# Mutating a minibinder against N-(5'-phosphoribosyl)anthranilate isomerase

The target is N-(5'-phosphoribosyl)anthranilate isomerase from Chloroflexota.

Target sequence: MRLLRRGKRPPRNDEKVNMTKIKICGIKTVNDALAALDAGADLLGFNFYPKSPRYIDAGTCRDIMAVMRKHAHITYVGVFVNASAAQVRATMETCALTLAQLHGDESSEMVQSLYGKAFKAFRGIPETRHINGFARDEAPALLVDASVKGAYGGTGITADWKRAAELAKHYPILLAGGLTPENVAGAVRRVQPWGVDVASGVESLPGRKDADKMKAFVAEVRRAEKRD

Starting minibinder: MTREELLEIVIEVLEERGVDYDVDLYDNSIFVFLYDENGGYFLQIRLEDDEEPDFKVNDVDLSEETEDLIDEIVDEIEERL

Predicted structure:
Amino acid sequence: MRLLRRGKRPPRNDEKVNMTKIKICGIKTVNDALAALDAGADLLGFNFYPKSPRYIDAGTCRDIMAVMRKHAHITYVGVFVNASAAQVRATMETCALTLAQLHGDESSEMVQSLYGKAFKAFRGIPETRHINGFARDEAPALLVDASVKGAYGGTGITADWKRAAELAKHYPILLAGGLTPENVAGAVRRVQPWGVDVASGVESLPGRKDADKMKAFVAEVRRAEKRD
Amino acid sequence: MTREELLEIVIEVLEERGVDYDVDLYDNSIFVFLYDENGGYFLQIRLEDDEEPDFKVNDVDLSEETEDLIDEIVDEIEERL
Repeated sequence: MRLLRRGKRPPRNDEKVNMTKIKICGIKTVNDALAALDAGADLLGFNFYPKSPRYIDAGTCRDIMAVMRKHAHITYVGVFVNASAAQVRATMETCALTLAQLHGDESSEMVQSLYGKAFKAFRGIPETRHINGFARDEAPALLVDASVKGAYGGTGITADWKRAAELAKHYPILLAGGLTPENVAGAVRRVQPWGVDVASGVESLPGRKDADKMKAFVAEVRRAEKRD
Repeated sequence: MTREELLEIVIEVLEERGVDYDVDLYDNSIFVFLYDENGGYFLQIRLEDDEEPDFKVNDVDLSEETEDLIDEIVDEIEERL
């Protein structure tokens, strides 16, 4: 049985409906990848930083992708911290990944050397002058990790959301940092990001996804969209 | 004490030491992820209502220096409880 040509796509106006993208990061198993897909994720993240509790090697990622790659509407993201451009390209090719997320101290030259296949992740909300040269031309332009240490006890995370909202007016950002089913509706309403990113907020333990938490997270994102 | 109050103490201790760390909250635990030259390890701090925190480290080969650092971090947290 061979693949036939695809029929017509839906009109582009439906694609312009402002649906917030949902990235579930830190996938370590095929079962968690499939559960994230079933929950309604738009992007899946794989972590290649060896020190991360969510780390997987390229061989494991390749095996997961052998199951997953038929789902062509999903964006598959490799997360790297201070890896060389050569290491990033090799892993991306081996695992058939769509985009690289560069979450370390990578220079704008490093990001640009991956030409459209990489976006920079920032810890905290970068000043506008530091974004030029980093912002990708296509969505997502960049990721901002608003999980300021100390944020859980009060005003920190919501203060960073105000700054993230200003940035989101000008760039299609992924908003990350401390997102949970309980707070993501507020984040979507206040920031209006291109997408949201979650790891621990939908886990039962480090590196183990919780299917019910993932479904709840997606539901809260979609609920926030209906009344904005 | 609440889990959020415990987290504030934990972050304060880690920031004062200047170590590279990440923290995650789970229903009844705080996980502190720490790093050395050999890779990552974690300290799990369990807090049930009406109990003092338990401290556990994952079962990996740790250097004497790293074990001493963990002991110092735990001691500093306990002093502030």

All structures here, and all judgments of whether binding rises, falls or holds, are computed rather than measured.

## 1. Leucine 7 to isoleucine

The binder's Leu7, in the first helix, packs against the target's Tyr152. The predicted verdict on isoleucine: a neutral change. Ile7 keeps the contact, suggesting that the branching of this hydrophobic side chain matters little.

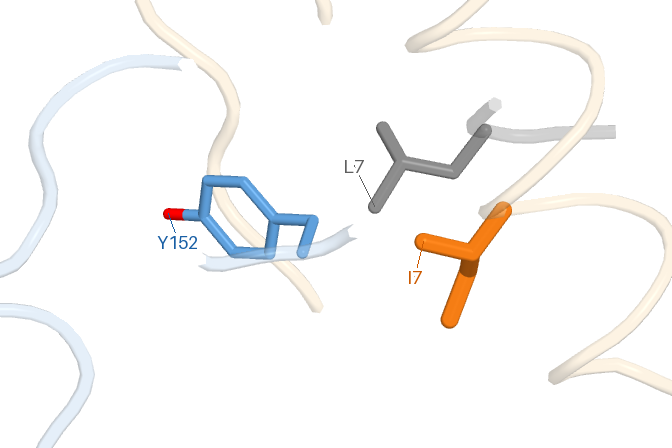
Leucine 7 to isoleucine beside Tyr152, with the old side chain gray, the new one orange and target residues blue. Here and below, any dashes link polar atoms that lie close in one sampled model; a bond that most other predictions lack is treated as absent in the text.

## 2. Leucine 7 to phenylalanine

Consider an aromatic ring where Leu7 meets the target's Tyr152: predicted binding stays about the same. Phe7 also packs on the tyrosine, and its extra bulk brings no evident advantage.

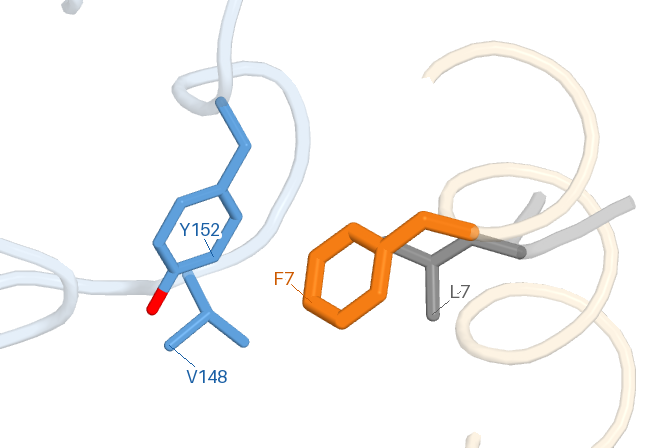
Leucine 7 to phenylalanine, near the target's Val148 and Tyr152.

## 3. Glutamate 4 to methionine, phenylalanine 33 to leucine

The binder's Glu4, in the first helix, has no consistent target contact, while Phe33, on the second strand, rests against the target's Pro53 and Pro206. With both mutations, predicted binding is weaker than the parent's. The design has no reliable pose. Aromatic rings pack well on prolines, so losing one is a plausible cause, though neither mutation is isolated.

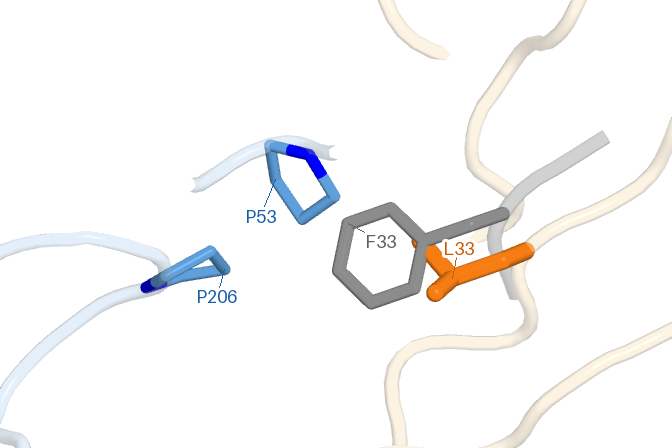
Phenylalanine 33 to leucine, with the target's Pro53 and Pro206.

## 4. Glutamate 4 to aspartate

This mutation shortens the binder's noncontacting Glu4 and keeps its charge. In summary, the predicted effect is neutral. Asp4 makes no lasting contact either, which probably explains the indifference.

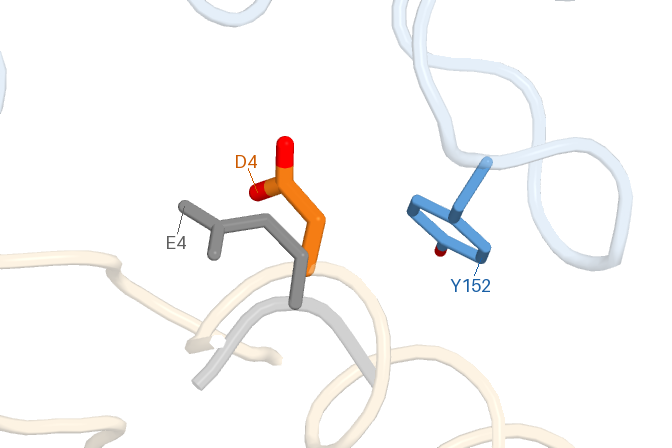
Glutamate 4 to aspartate, with the target's Tyr152.

## 5. Glutamate 4 to phenylalanine

Now consider a large hydrophobic ring in place of that same glutamate, which leaves modelled binding much as it was. Phe4 only grazes the target's Tyr152, apparently too lightly to matter.

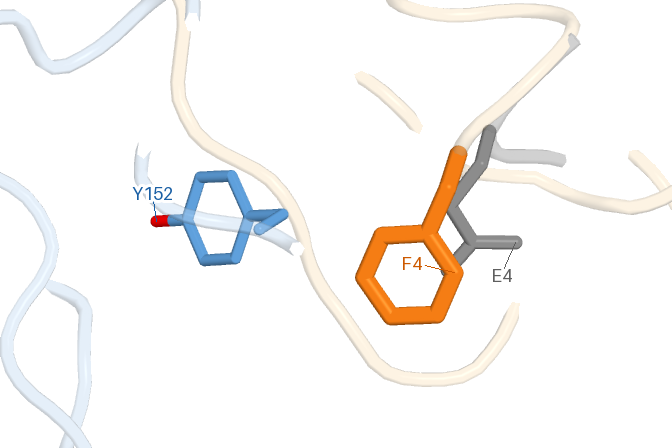
Glutamate 4 to phenylalanine, with the target's Tyr152.

## 6. Tyrosine 26 to phenylalanine, aspartate 27 to serine

The binder's Tyr26, on the first strand, hydrogen-bonds to the target's Arg54 and Glu203 and packs along Glu203, Ser204, Leu205 and Pro206. Asp27, in the next loop, forms a salt bridge with the target's Lys213. With this pair of mutations, predicted binding comes out far weaker than the parent's. No convincing pose emerges. A hydroxyl and a negative charge vanish together, and either loss could be responsible.

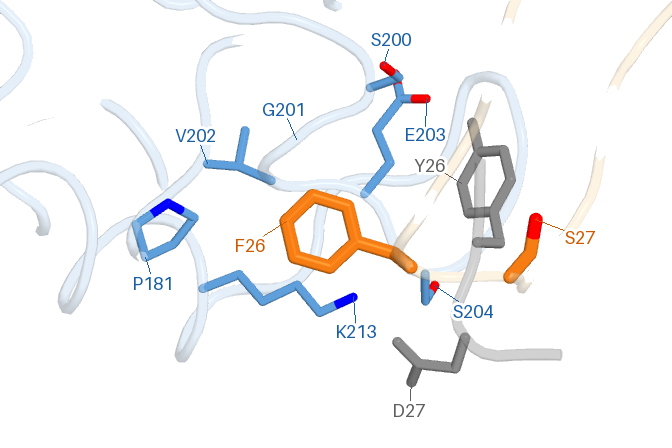
Tyrosine 26 to phenylalanine and aspartate 27 to serine, overlaid on the parent's pose near target residues including Glu203, Ser204 and Lys213.

## 7. Phenylalanine 33 to tyrosine

This mutation adds a hydroxyl to the binder ring that rests on the target's Pro53 and Pro206. The computed result: a neutral change. Tyr33 keeps both contacts, consistent with the ring being the useful part.

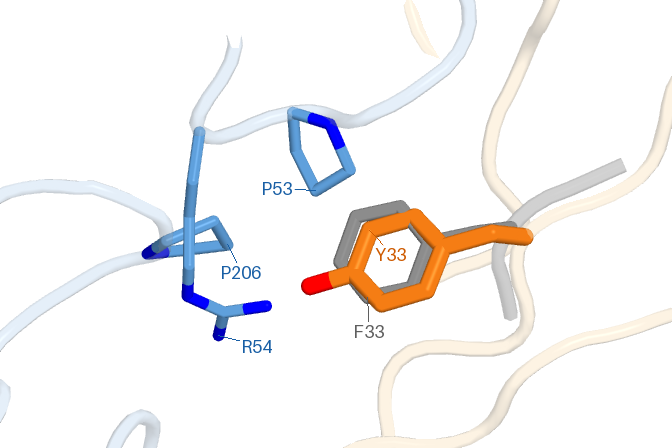
Phenylalanine 33 to tyrosine, with the target's Pro53, Arg54 and Pro206.

## 8. Phenylalanine 42 to tyrosine

The binder's Phe42, on the third strand, makes no persistent contact with the target. Consider tyrosine here, which is predicted to improve binding and gives the new parent. Tyr42 has no steady contact either, and the binder's Asp22 loses a salt bridge to the target's Arg123. The contacts do not explain the gain.

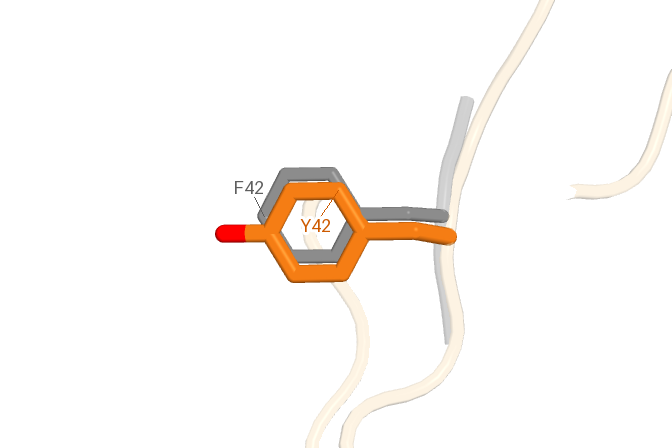
Phenylalanine 42 to tyrosine, with no target residue close enough to draw.

## 9. Phenylalanine 31 to asparagine

The binder's Phe31, on the second strand, lies against the target's Leu205 and Pro206. With asparagine, modelled binding is weaker than the parent's. The pose becomes uncertain, probably because a small polar amide covers this hydrophobic patch poorly.

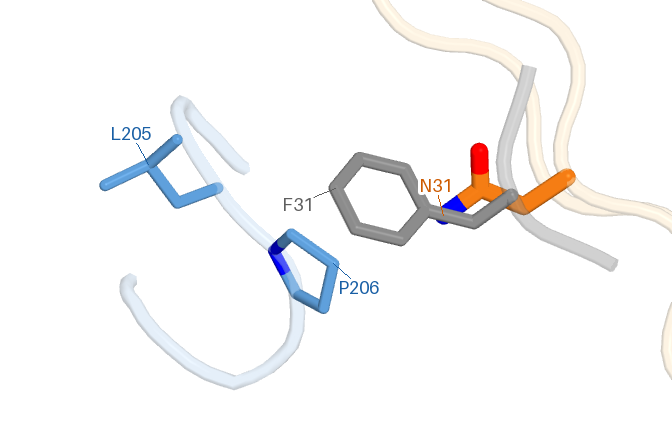
Phenylalanine 31 to asparagine, with the target's Leu205 and Pro206.

## 10. Tyrosine 26 to serine

This mutation removes the binder ring that lines the target's Glu203 to Pro206 and holds a hydroxyl toward Arg54. The predicted verdict: a large setback. No dependable pose remains. Serine has a hydroxyl too, but likely lacks the reach and packing surface to stand in.

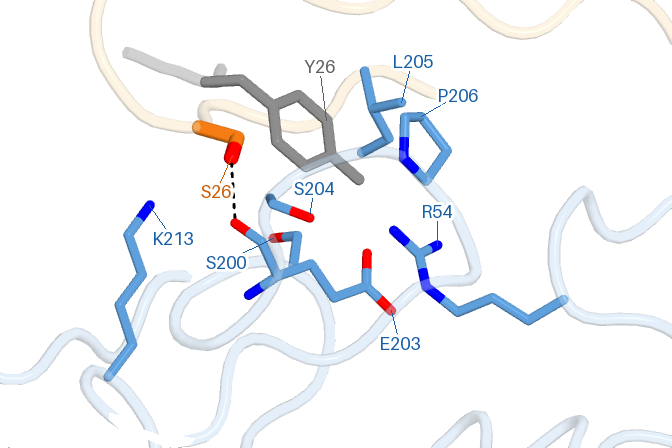
Tyrosine 26 to serine, among target residues including Arg54, Glu203, Leu205 and Pro206.

## 11. Leucine 25 to aspartate

The binder's Leu25, on the first strand, has no regular partner on the target. Consider aspartate in its place, which is expected to weaken binding greatly. The design cannot be placed with confidence, and no lost Leu25 contact accounts for that. Aspartate is poorly suited to strands and might disturb this one, which also carries Tyr26.

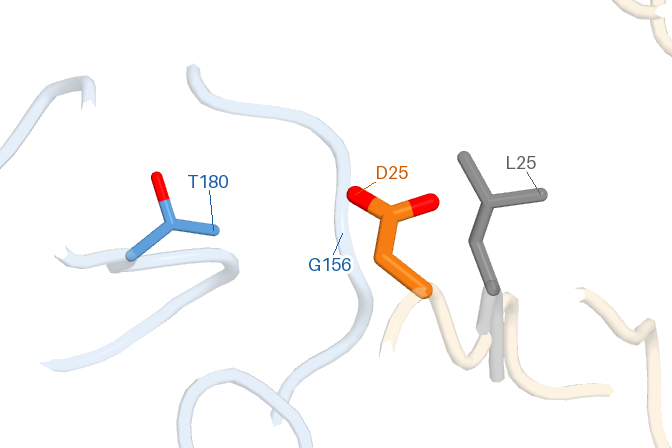
Leucine 25 to aspartate, overlaid on the parent's pose near the target's Gly156 and Thr180.

## 12. Aspartate 24 to glutamate

The binder's Asp24, on the first strand, forms a salt bridge with the target's Arg54 and packs on Ser200, close to the like-charged Glu203. With glutamate, predicted binding comes out stronger, and this design becomes the parent. Glu24 has the same partners, so the contacts offer no clear reason. Its extra methylene may let the carboxylate meet the arginine more comfortably.

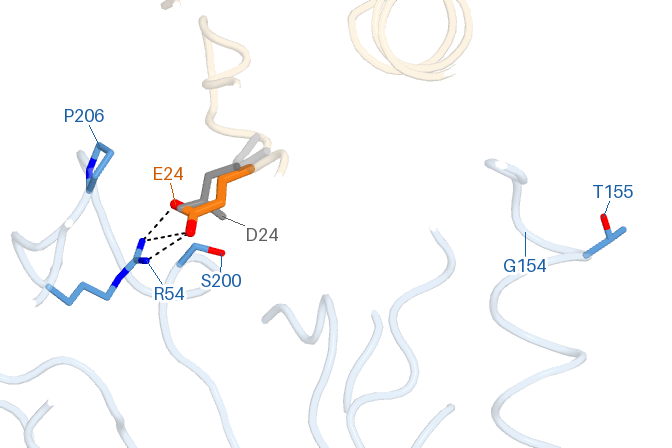
Aspartate 24 to glutamate, with target residues including Arg54 and Ser200.

## 13. Tyrosine 21 to glutamine, aspartate 22 to glutamate

In the parent, both first-strand residues engage the target's Lys149, Tyr21 by packing and Asp22 through a salt bridge. The computed outcome for the pair: a setback. The pose shifts and neither new residue holds a contact, although the binder's Asp20 now pairs with Lys149. That bridge apparently fails to make up for the losses, which cannot be pinned on either mutation alone.

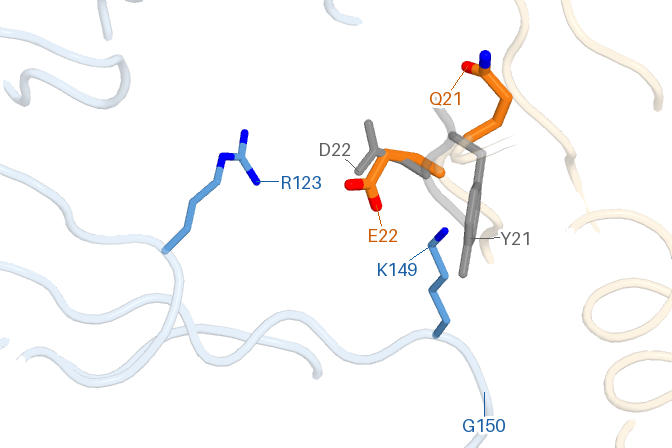
Tyrosine 21 to glutamine and aspartate 22 to glutamate, with the target's Arg123, Lys149 and Gly150.

## 14. Glycine 39 to aspartate

The binder's Gly39, in a loop, just brushes the target's Lys51. Consider aspartate here, which leaves predicted binding about level. Asp39 touches the lysine just as lightly and forms no salt bridge, so a nearby opposite charge seems insufficient by itself.

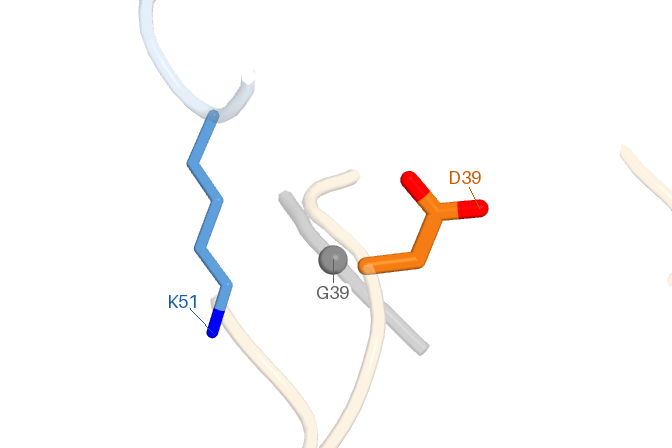
Glycine 39 to aspartate, beside the target's Lys51.

## 15. Tyrosine 26 to arginine

The binder's Tyr26 still hydrogen-bonds to the target's Arg54 and Glu203 and packs along the loop through Pro206. With arginine, computed binding falls far below the parent's. No trustworthy pose is found. Arginine could in principle pair with Glu203, but would bring positive charge near Arg54. Like serine and phenylalanine, it lacks the combination of ring and hydroxyl that this site seems to favor.

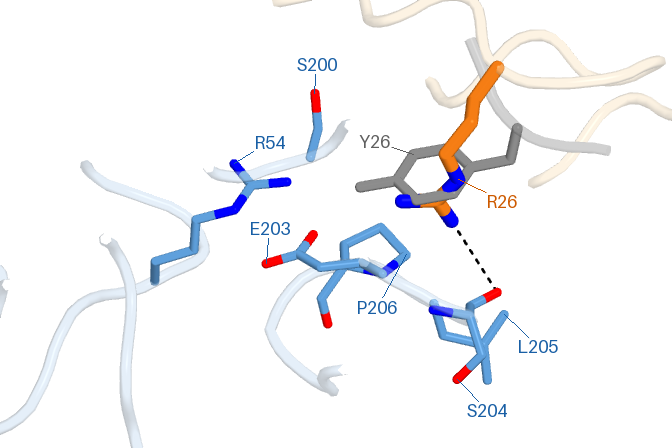
Tyrosine 26 to arginine, among target residues including Arg54, Glu203 and Pro206.

## 16. Leucine 25 to glutamate, asparagine 28 to glycine

Neither the binder's Leu25, on the first strand, nor Asn28, in the following loop, has a stable target contact. The predicted verdict on the pair: a large improvement, and both are kept.

The pose shifts, and Glu25 hydrogen-bonds to and packs on the target's Tyr152, while Gly28 makes no steady contact. The target's Lys51 gains a salt bridge from the binder's Asp36, plus packing and a backbone-to-backbone hydrogen bond from Tyr41. The binder's Ile11 leaves the target's Gly150, and Asp27 loses its bridge to Lys213.

Glutamate is longer than aspartate and better suited to strands, which may explain their different fates at position 25. Glycine may also ease the adjoining turn, so neither mutation can take sole credit.

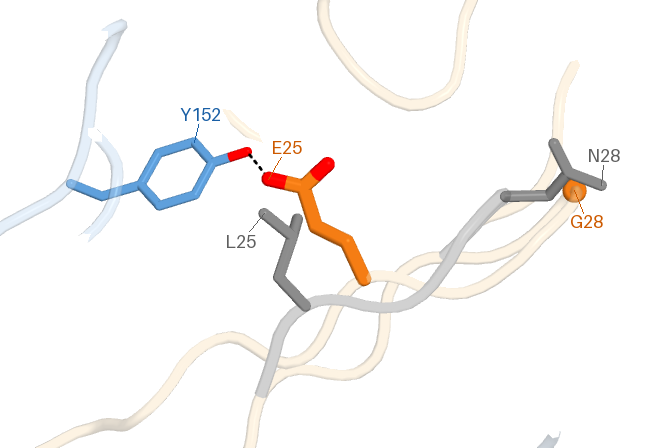
Leucine 25 to glutamate and asparagine 28 to glycine, with the target's Tyr152.

## The best design

Design 16 is best overall, with a confidently modelled interface and far stronger predicted binding than the start. It carries phenylalanine 42 to tyrosine, aspartate 24 to glutamate, leucine 25 to glutamate and asparagine 28 to glycine.

Final sequence: MTREELLEIVIEVLEERGVDYDVEEYDGSIFVFLYDENGGYYLQIRLEDDEEPDFKVNDVDLSEETEDLIDEIVDEIEERL

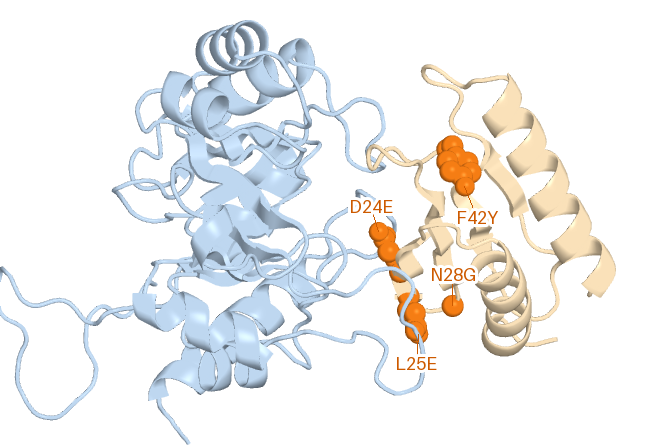
The final complex, with the target pale blue, the binder pale orange and side chains that differ from the start as orange spheres.

## What the predictions favor

The predictions favor aromatic residues against the target's proline-bearing loops: tyrosine at binder position 26, hydrogen-bonded to Arg54 and lining Glu203 to Pro206; phenylalanine at 31, on Leu205 and Pro206; and phenylalanine or tyrosine at 33, on Pro53 and Pro206. At 24, glutamate is preferred to aspartate opposite the target's Arg54.

In the final model, the target's Tyr152 meets the binder's hydrophobic Leu7, Ile11 and Val23 and hydrogen-bonds to Glu25, which is favored in combination with Gly28. The binder's Tyr21 holds the target's Gly150, while Asp36, Tyr41 and Val60 gather around Lys51. Tyrosine is also favored at binder position 42, for unclear reasons.

The mutations tried at binder positions 4, 7 and 39 alone make little predicted difference. The predictions argue against replacing Tyr26, putting a small polar residue at 31 or aspartate at 25, and, less certainly because the mutations came in pairs, giving up the rings at 21 and 33.